# Nanobody variants against N-ethylmaleimide sensitive fusion protein attachment protein alpha

Target (isoform CRA_c, Boreoeutheria): MDTSGKQAEAMALLAEAERKVKNSQSFFSGLFGGSSKIEEACEIYARAANMFKMAKNWSAAGNAFCQAAQLHLQLQSKHDAATCFVDAGNAFKKADPQEAINCLMRAIEIYTDMGRFTIAAKHHISIAEIYETELVDVEKAIAHYEQSADYYKGEESNSANLSG

Starting nanobody, numbered sequentially: QVQLVESGGGLVQAGDSLTLSCAASGRTSGILANGWFRQHPGKEREFVASITVRLGSTYYADSVKGRFTISRDDVKNMVYLQMNSLKPEDTAVYYCAAIVLLDEDNPDDREVYWGQGTQVTVSS

A model of the two together, with the target as the first chain:
Amino acid sequence: MDTSGKQAEAMALLAEAERKVKNSQSFFSGLFGGSSKIEEACEIYARAANMFKMAKNWSAAGNAFCQAAQLHLQLQSKHDAATCFVDAGNAFKKADPQEAINCLMRAIEIYTDMGRFTIAAKHHISIAEIYETELVDVEKAIAHYEQSADYYKGEESNSANLSG
Amino acid sequence: QVQLVESGGGLVQAGDSLTLSCAASGRTSGILANGWFRQHPGKEREFVASITVRLGSTYYADSVKGRFTISRDDVKNMVYLQMNSLKPEDTAVYYCAAIVLLDEDNPDDREVYWGQGTQVTVSS
Repeated sequence: MDTSGKQAEAMALLAEAERKVKNSQSFFSGLFGGSSKIEEACEIYARAANMFKMAKNWSAAGNAFCQAAQLHLQLQSKHDAATCFVDAGNAFKKADPQEAINCLMRAIEIYTDMGRFTIAAKHHISIAEIYETELVDVEKAIAHYEQSADYYKGEESNSANLSG
Repeated sequence: QVQLVESGGGLVQAGDSLTLSCAASGRTSGILANGWFRQHPGKEREFVASITVRLGSTYYADSVKGRFTISRDDVKNMVYLQMNSLKPEDTAVYYCAAIVLLDEDNPDDREVYWGQGTQVTVSS
């Protein structure tokens, strides 16, 4: 099977995931656990994303990971959603830097809501690096480095209080 | 049982725009997704863009994102590829593809159908 056959399989997986999402919204889906269909779709979107990643189709991989992330939010699976948004951001980094930043900001929002400030700080650094290297926007890069530093200072203060 | 016929290819200059069309005929009700692939001289066929039928989700290769737009007309069973800001490296034979579900109850029972291809040549 040539490379086009492998990428056609990624297309097929995307269509399969979409059908499972659509079927979960049918009139009868409430009778048969529509969330199970959404969980299956998340896995299928991730498989499609990884196939695009292996083919170095970074934008397609990022978009597929974003689809998985949004479905995880629908399932109230915050940790999994944040993980998929990070995977999407990492896939987009060079191919679509602004979309990478958008995805990483979504992950930061989720981590912050969960109280995971050290992880949020790490991703602010990732965003700063993207602004600096891919978009060449030094002012925004500095803002995100400073936000990361503020998160770390807050964590330091919490650790000092808790050590008591 | 699905036939795909591309049209709209030709010779253009760098910076020009071109629209490719793909007409689907036969048992088109089973089509789940459409796509465009291209084959550069001496190379393997590569993914360009895809669109899903039910939700209209689109996916693009990095080299064409922002310049190419895939769209679909459900009524006419037509798939389009709008190609803007064409570059000499876009020179290739472009193939329309369709993912067709053969058995509604078995999502693994699917096939890929290909068109004959249409040549796009972009000169400097």

All structures and binding outcomes were computed, and none was tested experimentally.

## 1. L55Q/Y59S

L55Q/Y59S was predicted to destabilize binding severely. In the template's CDR2, L55 had packed against target E18, and Y59 against target L14, A60, N63 and A64. Serine probably could not fill the ring's space, but the candidate had no reliable pose to confirm this.

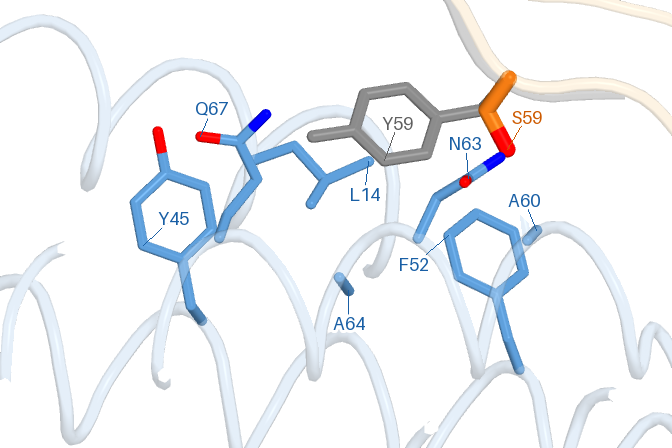
Y59S overlaid on the template pose near target L14, A60, N63 and A64, with the old side chain gray, the new orange and target residues blue. Each close-up shows one of several predicted models, with close polar atoms joined by dashes; only those that persist from model to model count as bonds in the text.

## 2. L55A/I99F/R110H

Applied to the template, L55A/I99F/R110H strongly disfavored predicted binding, leaving the pose uncertain. In CDR3, I99 had rested on target M11 and A12, while R110 formed salt bridges with target E9 and E16. Crowding by phenylalanine, lost charge or reduced packing at 55 could each have contributed.

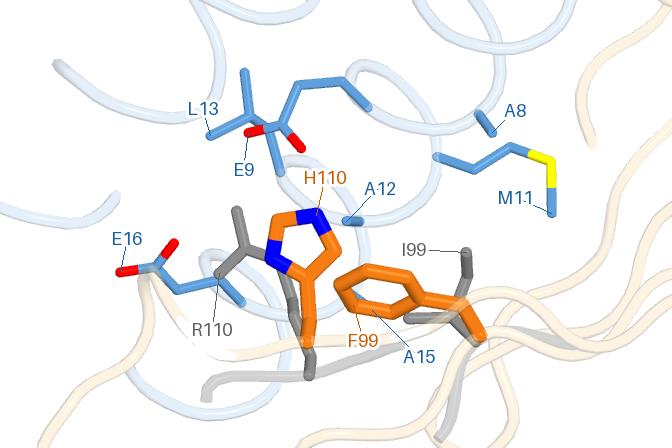
I99F/R110H overlaid on the template pose near target E9, M11, A12 and E16.

## 3. S57K/R110Y

S57K/R110Y was modelled as a much worse binder and could not be placed confidently. The mutations replaced the serine that hydrogen-bonded to target E18 and removed the charge facing target E9 and E16.

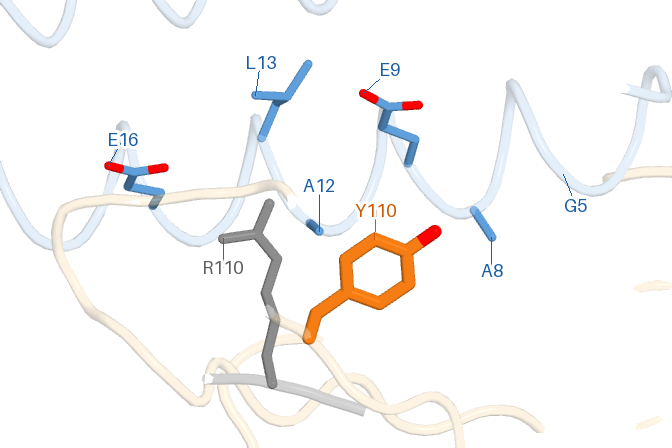
R110Y near target E9, A12 and E16.

## 4. R110Y/V112I

The computed verdict on R110Y/V112I was destabilizing. Y110 still touched target A12 but lacked arginine's salt bridges, and I112 packed on target A8 as valine had. The loss of charge pairing without new partners plausibly explained the decline.

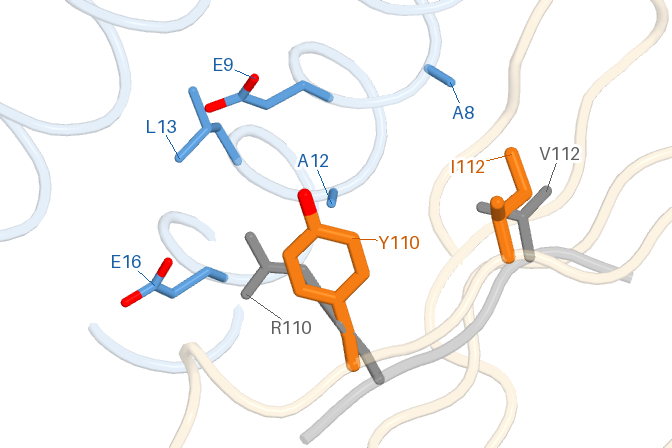
R110Y/V112I near target A8, E9, A12 and E16.

## 5. L32M/N34L/S50D

L32M/N34L/S50D was predicted to disfavor binding heavily, and no dependable pose emerged. In CDR1, L32 had contacted target A15 and R19, and N34 had grazed target M11. S50 had packed on that methionine, a nonpolar neighbor probably ill suited to aspartate.

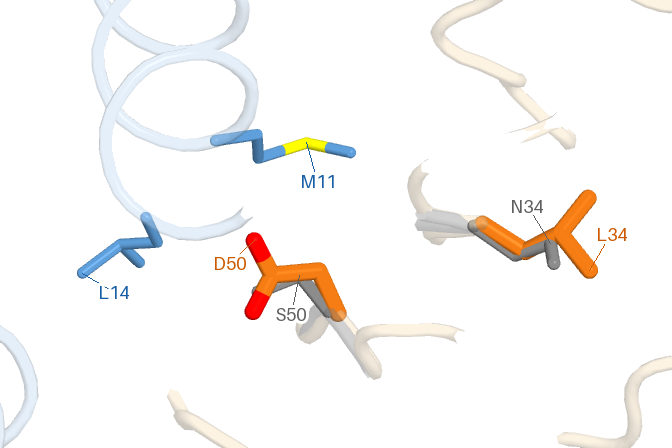
N34L/S50D overlaid on the template pose near target M11 and L14.

## 6. S57D/I99P/E104D

Modelling marked S57D/I99P/E104D as a far worse binder, with an unresolved pose. Aspartate at 57 may have repelled target E18, proline may have distorted CDR3 over target M11, and D104 shortened the side chain paired with target R19.

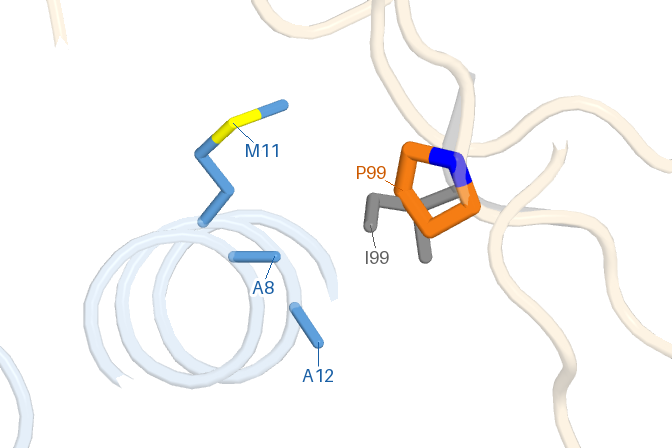
I99P overlaid on the template pose near target A8, M11 and A12.

## 7. L32R/G35A/S57D

L32R/G35A/S57D was computed to be strongly destabilizing for binding and lacked a credible pose. On the template's geometry, R32 would approach target R19 and D57 target E18, suggesting like-charge repulsion. G35A added bulk close to target M11.

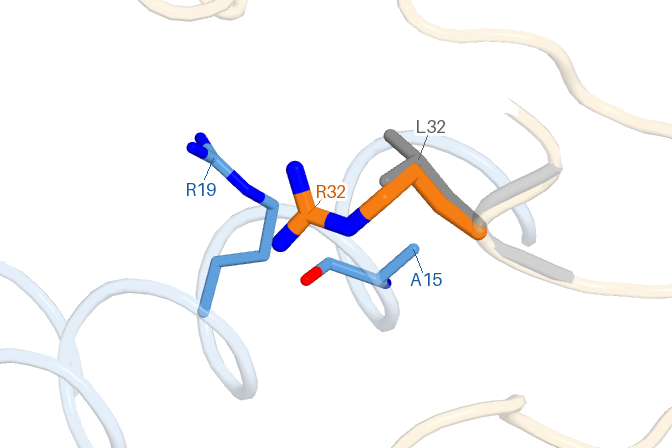
L32R overlaid on the template pose near target A15 and R19.

## 8. L32G/L55Y

Applied to the template, L32G/L55Y favored predicted binding. Y55 kept leucine's packing and backbone hydrogen bond with target E18, while G32 only brushed target A15.

Removing leucine may have let CDR3 settle closer: L101 gained packing on target A15, E104 packed on target R19, and D103 formed a backbone hydrogen bond with R19. Binder D108 no longer lay near the like charge of target E16, although R110 lost its salt bridge there. This candidate became the template.

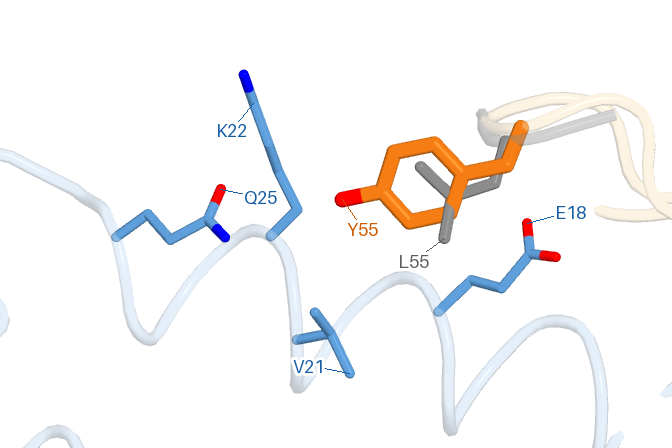
L55Y near target E18, V21, K22 and Q25.

## 9. Y55H/E104Q

Y55H/E104Q was rated a much poorer binder in the model. H55 retained the contacts with target E18 and added target V21. Q104 kept its packing on target R19 and hydrogen bond to target N23, but lost the backbone hydrogen bond with R19 and the complementary charge. Framework R45 also left target S4. These modest changes only partly explained the drop.

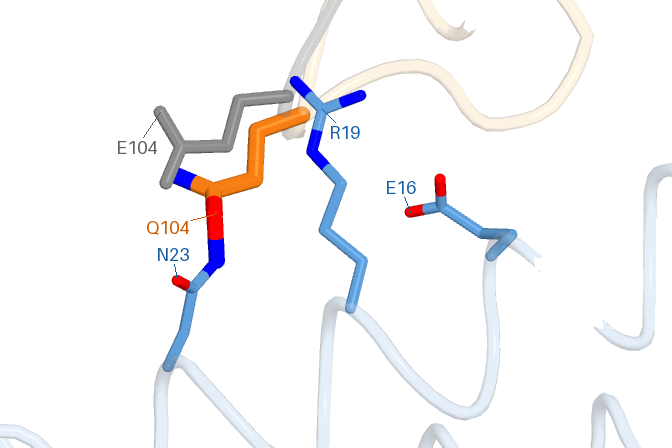
E104Q near target E16, R19 and N23.

## 10. R54I/Y55L/S57L

The prediction for R54I/Y55L/S57L was stabilizing. Like arginine, I54 packed on target E18 and K22, but it added R19 packing and a backbone hydrogen bond with E18, as did binder V53 for the latter. An uncharged side chain plausibly suited these basic surroundings. L55 preserved tyrosine's contacts, and L57 traded the E18 hydrogen bond for packing on target Q67. The mutations were carried forward together.

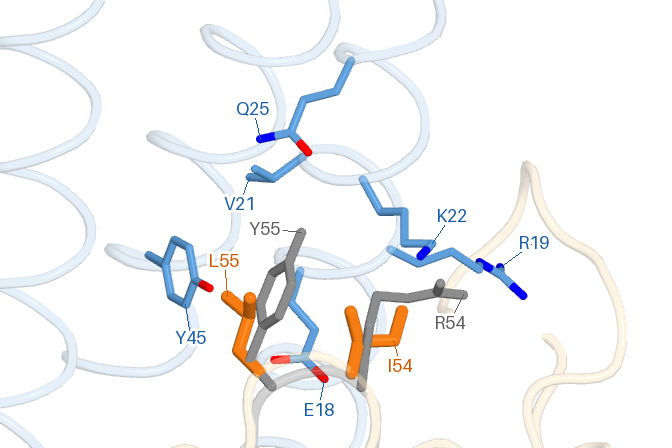
R54I/Y55L near target E18, R19, V21 and K22.

## 11. N34H/L55F

N34H/L55F was approximately neutral for predicted binding. H34, like asparagine, scarcely reached target M11. F55 added packing on target V21, perhaps offset by the loss of T52's contact with target L14 and V53's backbone hydrogen bond with target E18. The template was retained.

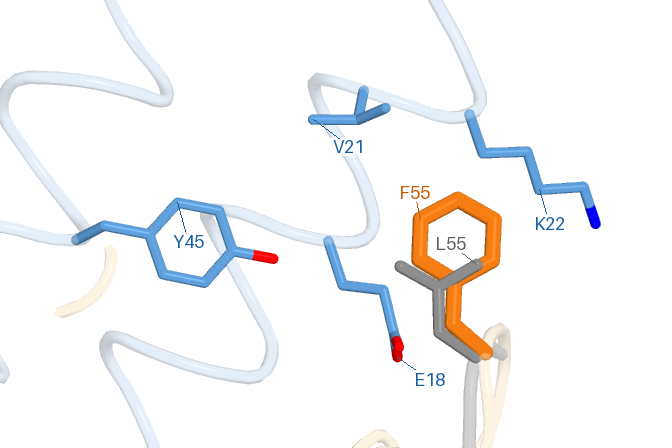
L55F near target E18, V21 and K22.

## 12. L55Y/R110Y

L55Y/R110Y was modelled as a better binder and became the template. Y55 kept the contacts with target E18, packed on target V21 and hydrogen-bonded to target Q25, which phenylalanine could not do. V53's backbone hydrogen bond was lost.

Y110 packed on target E9 and A12 as arginine had. Unlike in candidate 4, R110 had no salt bridges left to lose, which may have made its replacement tolerable.

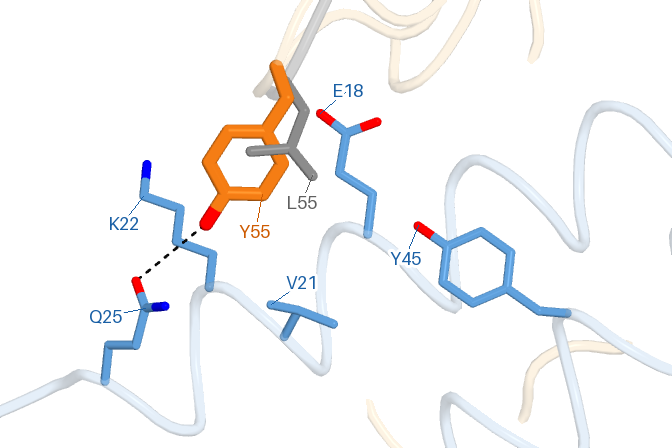
L55Y near target E18, V21, K22 and Q25.

## 13. Y55G/Y110L

Y55G/Y110L was computed to destabilize binding. G55 kept only the backbone hydrogen bond with target E18, and L110 touched target A12 but no longer E9. Binder D108 lost its salt bridge with target R47. Reduced packing and pairing apparently outweighed the relief of like-charge contacts near target D2 and E9.

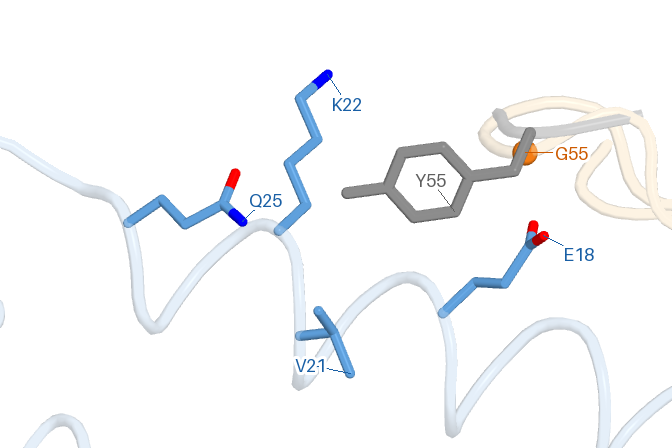
Y55G near target E18, V21, K22 and Q25.

## 14. A33W/L57T/V112F

Applied to the template, A33W/L57T/V112F sharply disfavored predicted binding. W33 packed on target M11, F112 stayed on target A8, and T57 exchanged target Q67 for a hydrogen bond to E18. Y55 gained a hydrogen bond to the target K22 backbone. However, framework F37 and F47 lost contact with target S4 and F52, respectively, suggesting that the larger rings had shifted the nanobody.

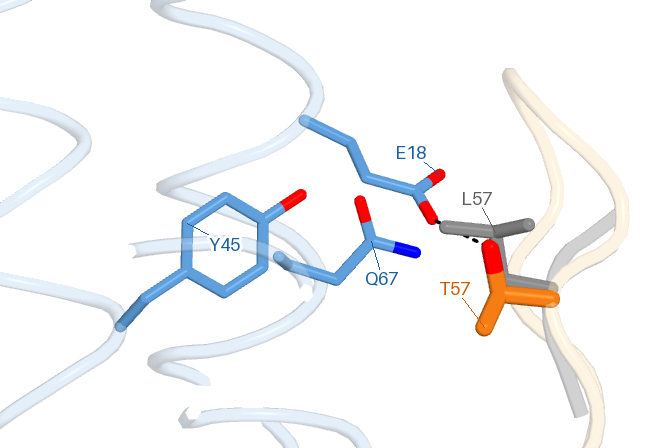
L57T near target E18, Y45 and Q67.

## 15. A33K/N34Y/D108E

A33K/N34Y/D108E was predicted to be a far weaker binder, without a trustworthy pose. A33 and N34 had lain at the edge of target M11, where larger residues may not have fitted. D108E lengthened the acid that had paired with target R47 close to target E9.

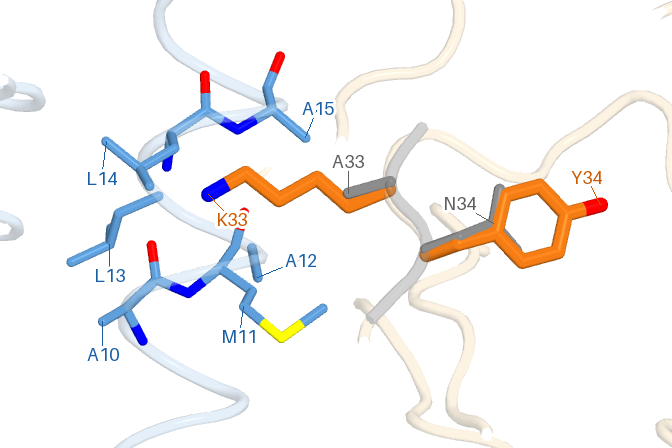
A33K/N34Y overlaid on the template pose near target M11, L14 and A15.

## 16. Y55F/L57I/Y59I

The computed effect of Y55F/L57I/Y59I on binding was strongly destabilizing. F55 lost the hydrogen bond to target Q25, and I57 left target Q67. I59 touched target F52 and A60 but gave up L14, N63 and A64. Framework F47, D62 and K65 also lost contacts with target F52, W58 and S59, respectively, suggesting that the whole patch had loosened.

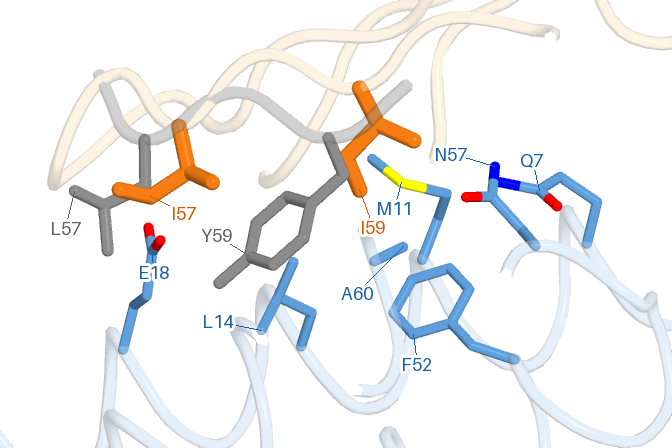
L57I/Y59I near target L14, E18, F52 and A60.

## 17. I54L/Y59Q

I54L/Y59Q greatly disfavored binding in the model. L54 reproduced isoleucine's contacts. Q59 packed on target L14, F52 and A60 and hydrogen-bonded to N63, but lost packing on N63 and A64. Binder A33 gained target M11, while F47 again lost target F52. Removal of the tyrosine ring was the likelier cause, although it was not isolated.

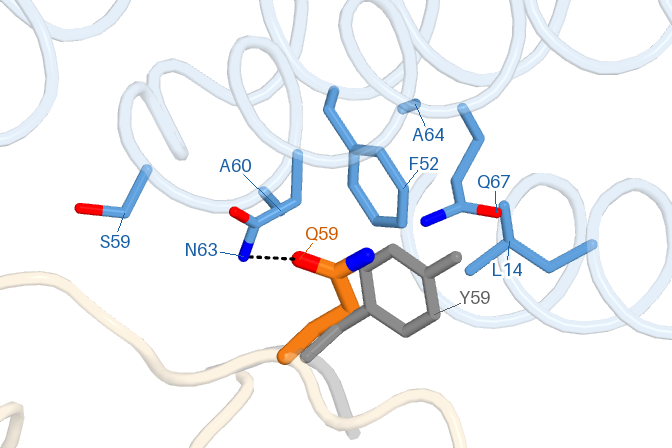
Y59Q near target L14, F52, A60, N63 and A64.

## Final design and target preferences

Candidate 12 was the best overall, carrying L32G/R54I/L55Y/S57L/R110Y. Its interface was modelled confidently, and its predicted binding was far better than that of the starting nanobody.

Final sequence: QVQLVESGGGLVQAGDSLTLSCAASGRTSGIGANGWFRQHPGKEREFVASITVIYGLTYYADSVKGRFTISRDDVKNMVYLQMNSLKPEDTAVYYCAAIVLLDEDNPDDYEVYWGQGTQVTVSS

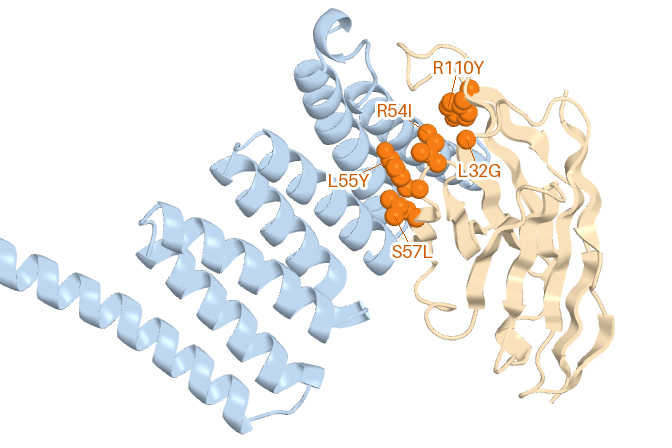
The final complex, with the target pale blue, the binder pale orange and side chains that differ from the start as orange spheres.

The predictions favored nonpolar packing along the target helix around A8, M11 and A12, supplied by binder F37, F47, I99 and V112. In CDR2, they favored T52 and the loop backbone hydrogen-bonding to target E18, uncharged I54 beside target R19 and K22, Y55 reaching target V21 and Q25, and L57 on target Q67. Binder Y59 appeared especially important over target L14, A60, N63 and A64, since every candidate replacing it fared far worse. The best model also combined glycine at binder position 32 with E104 against target R19, D108 paired with target R47, and Y110 over target E9 and A12.

The predictions argued against charge at binder positions 50 and 57, bulk at 33, and replacing I99, E104 or a salt-bridged R110. Because every candidate combined mutations, these preferences remained inferences.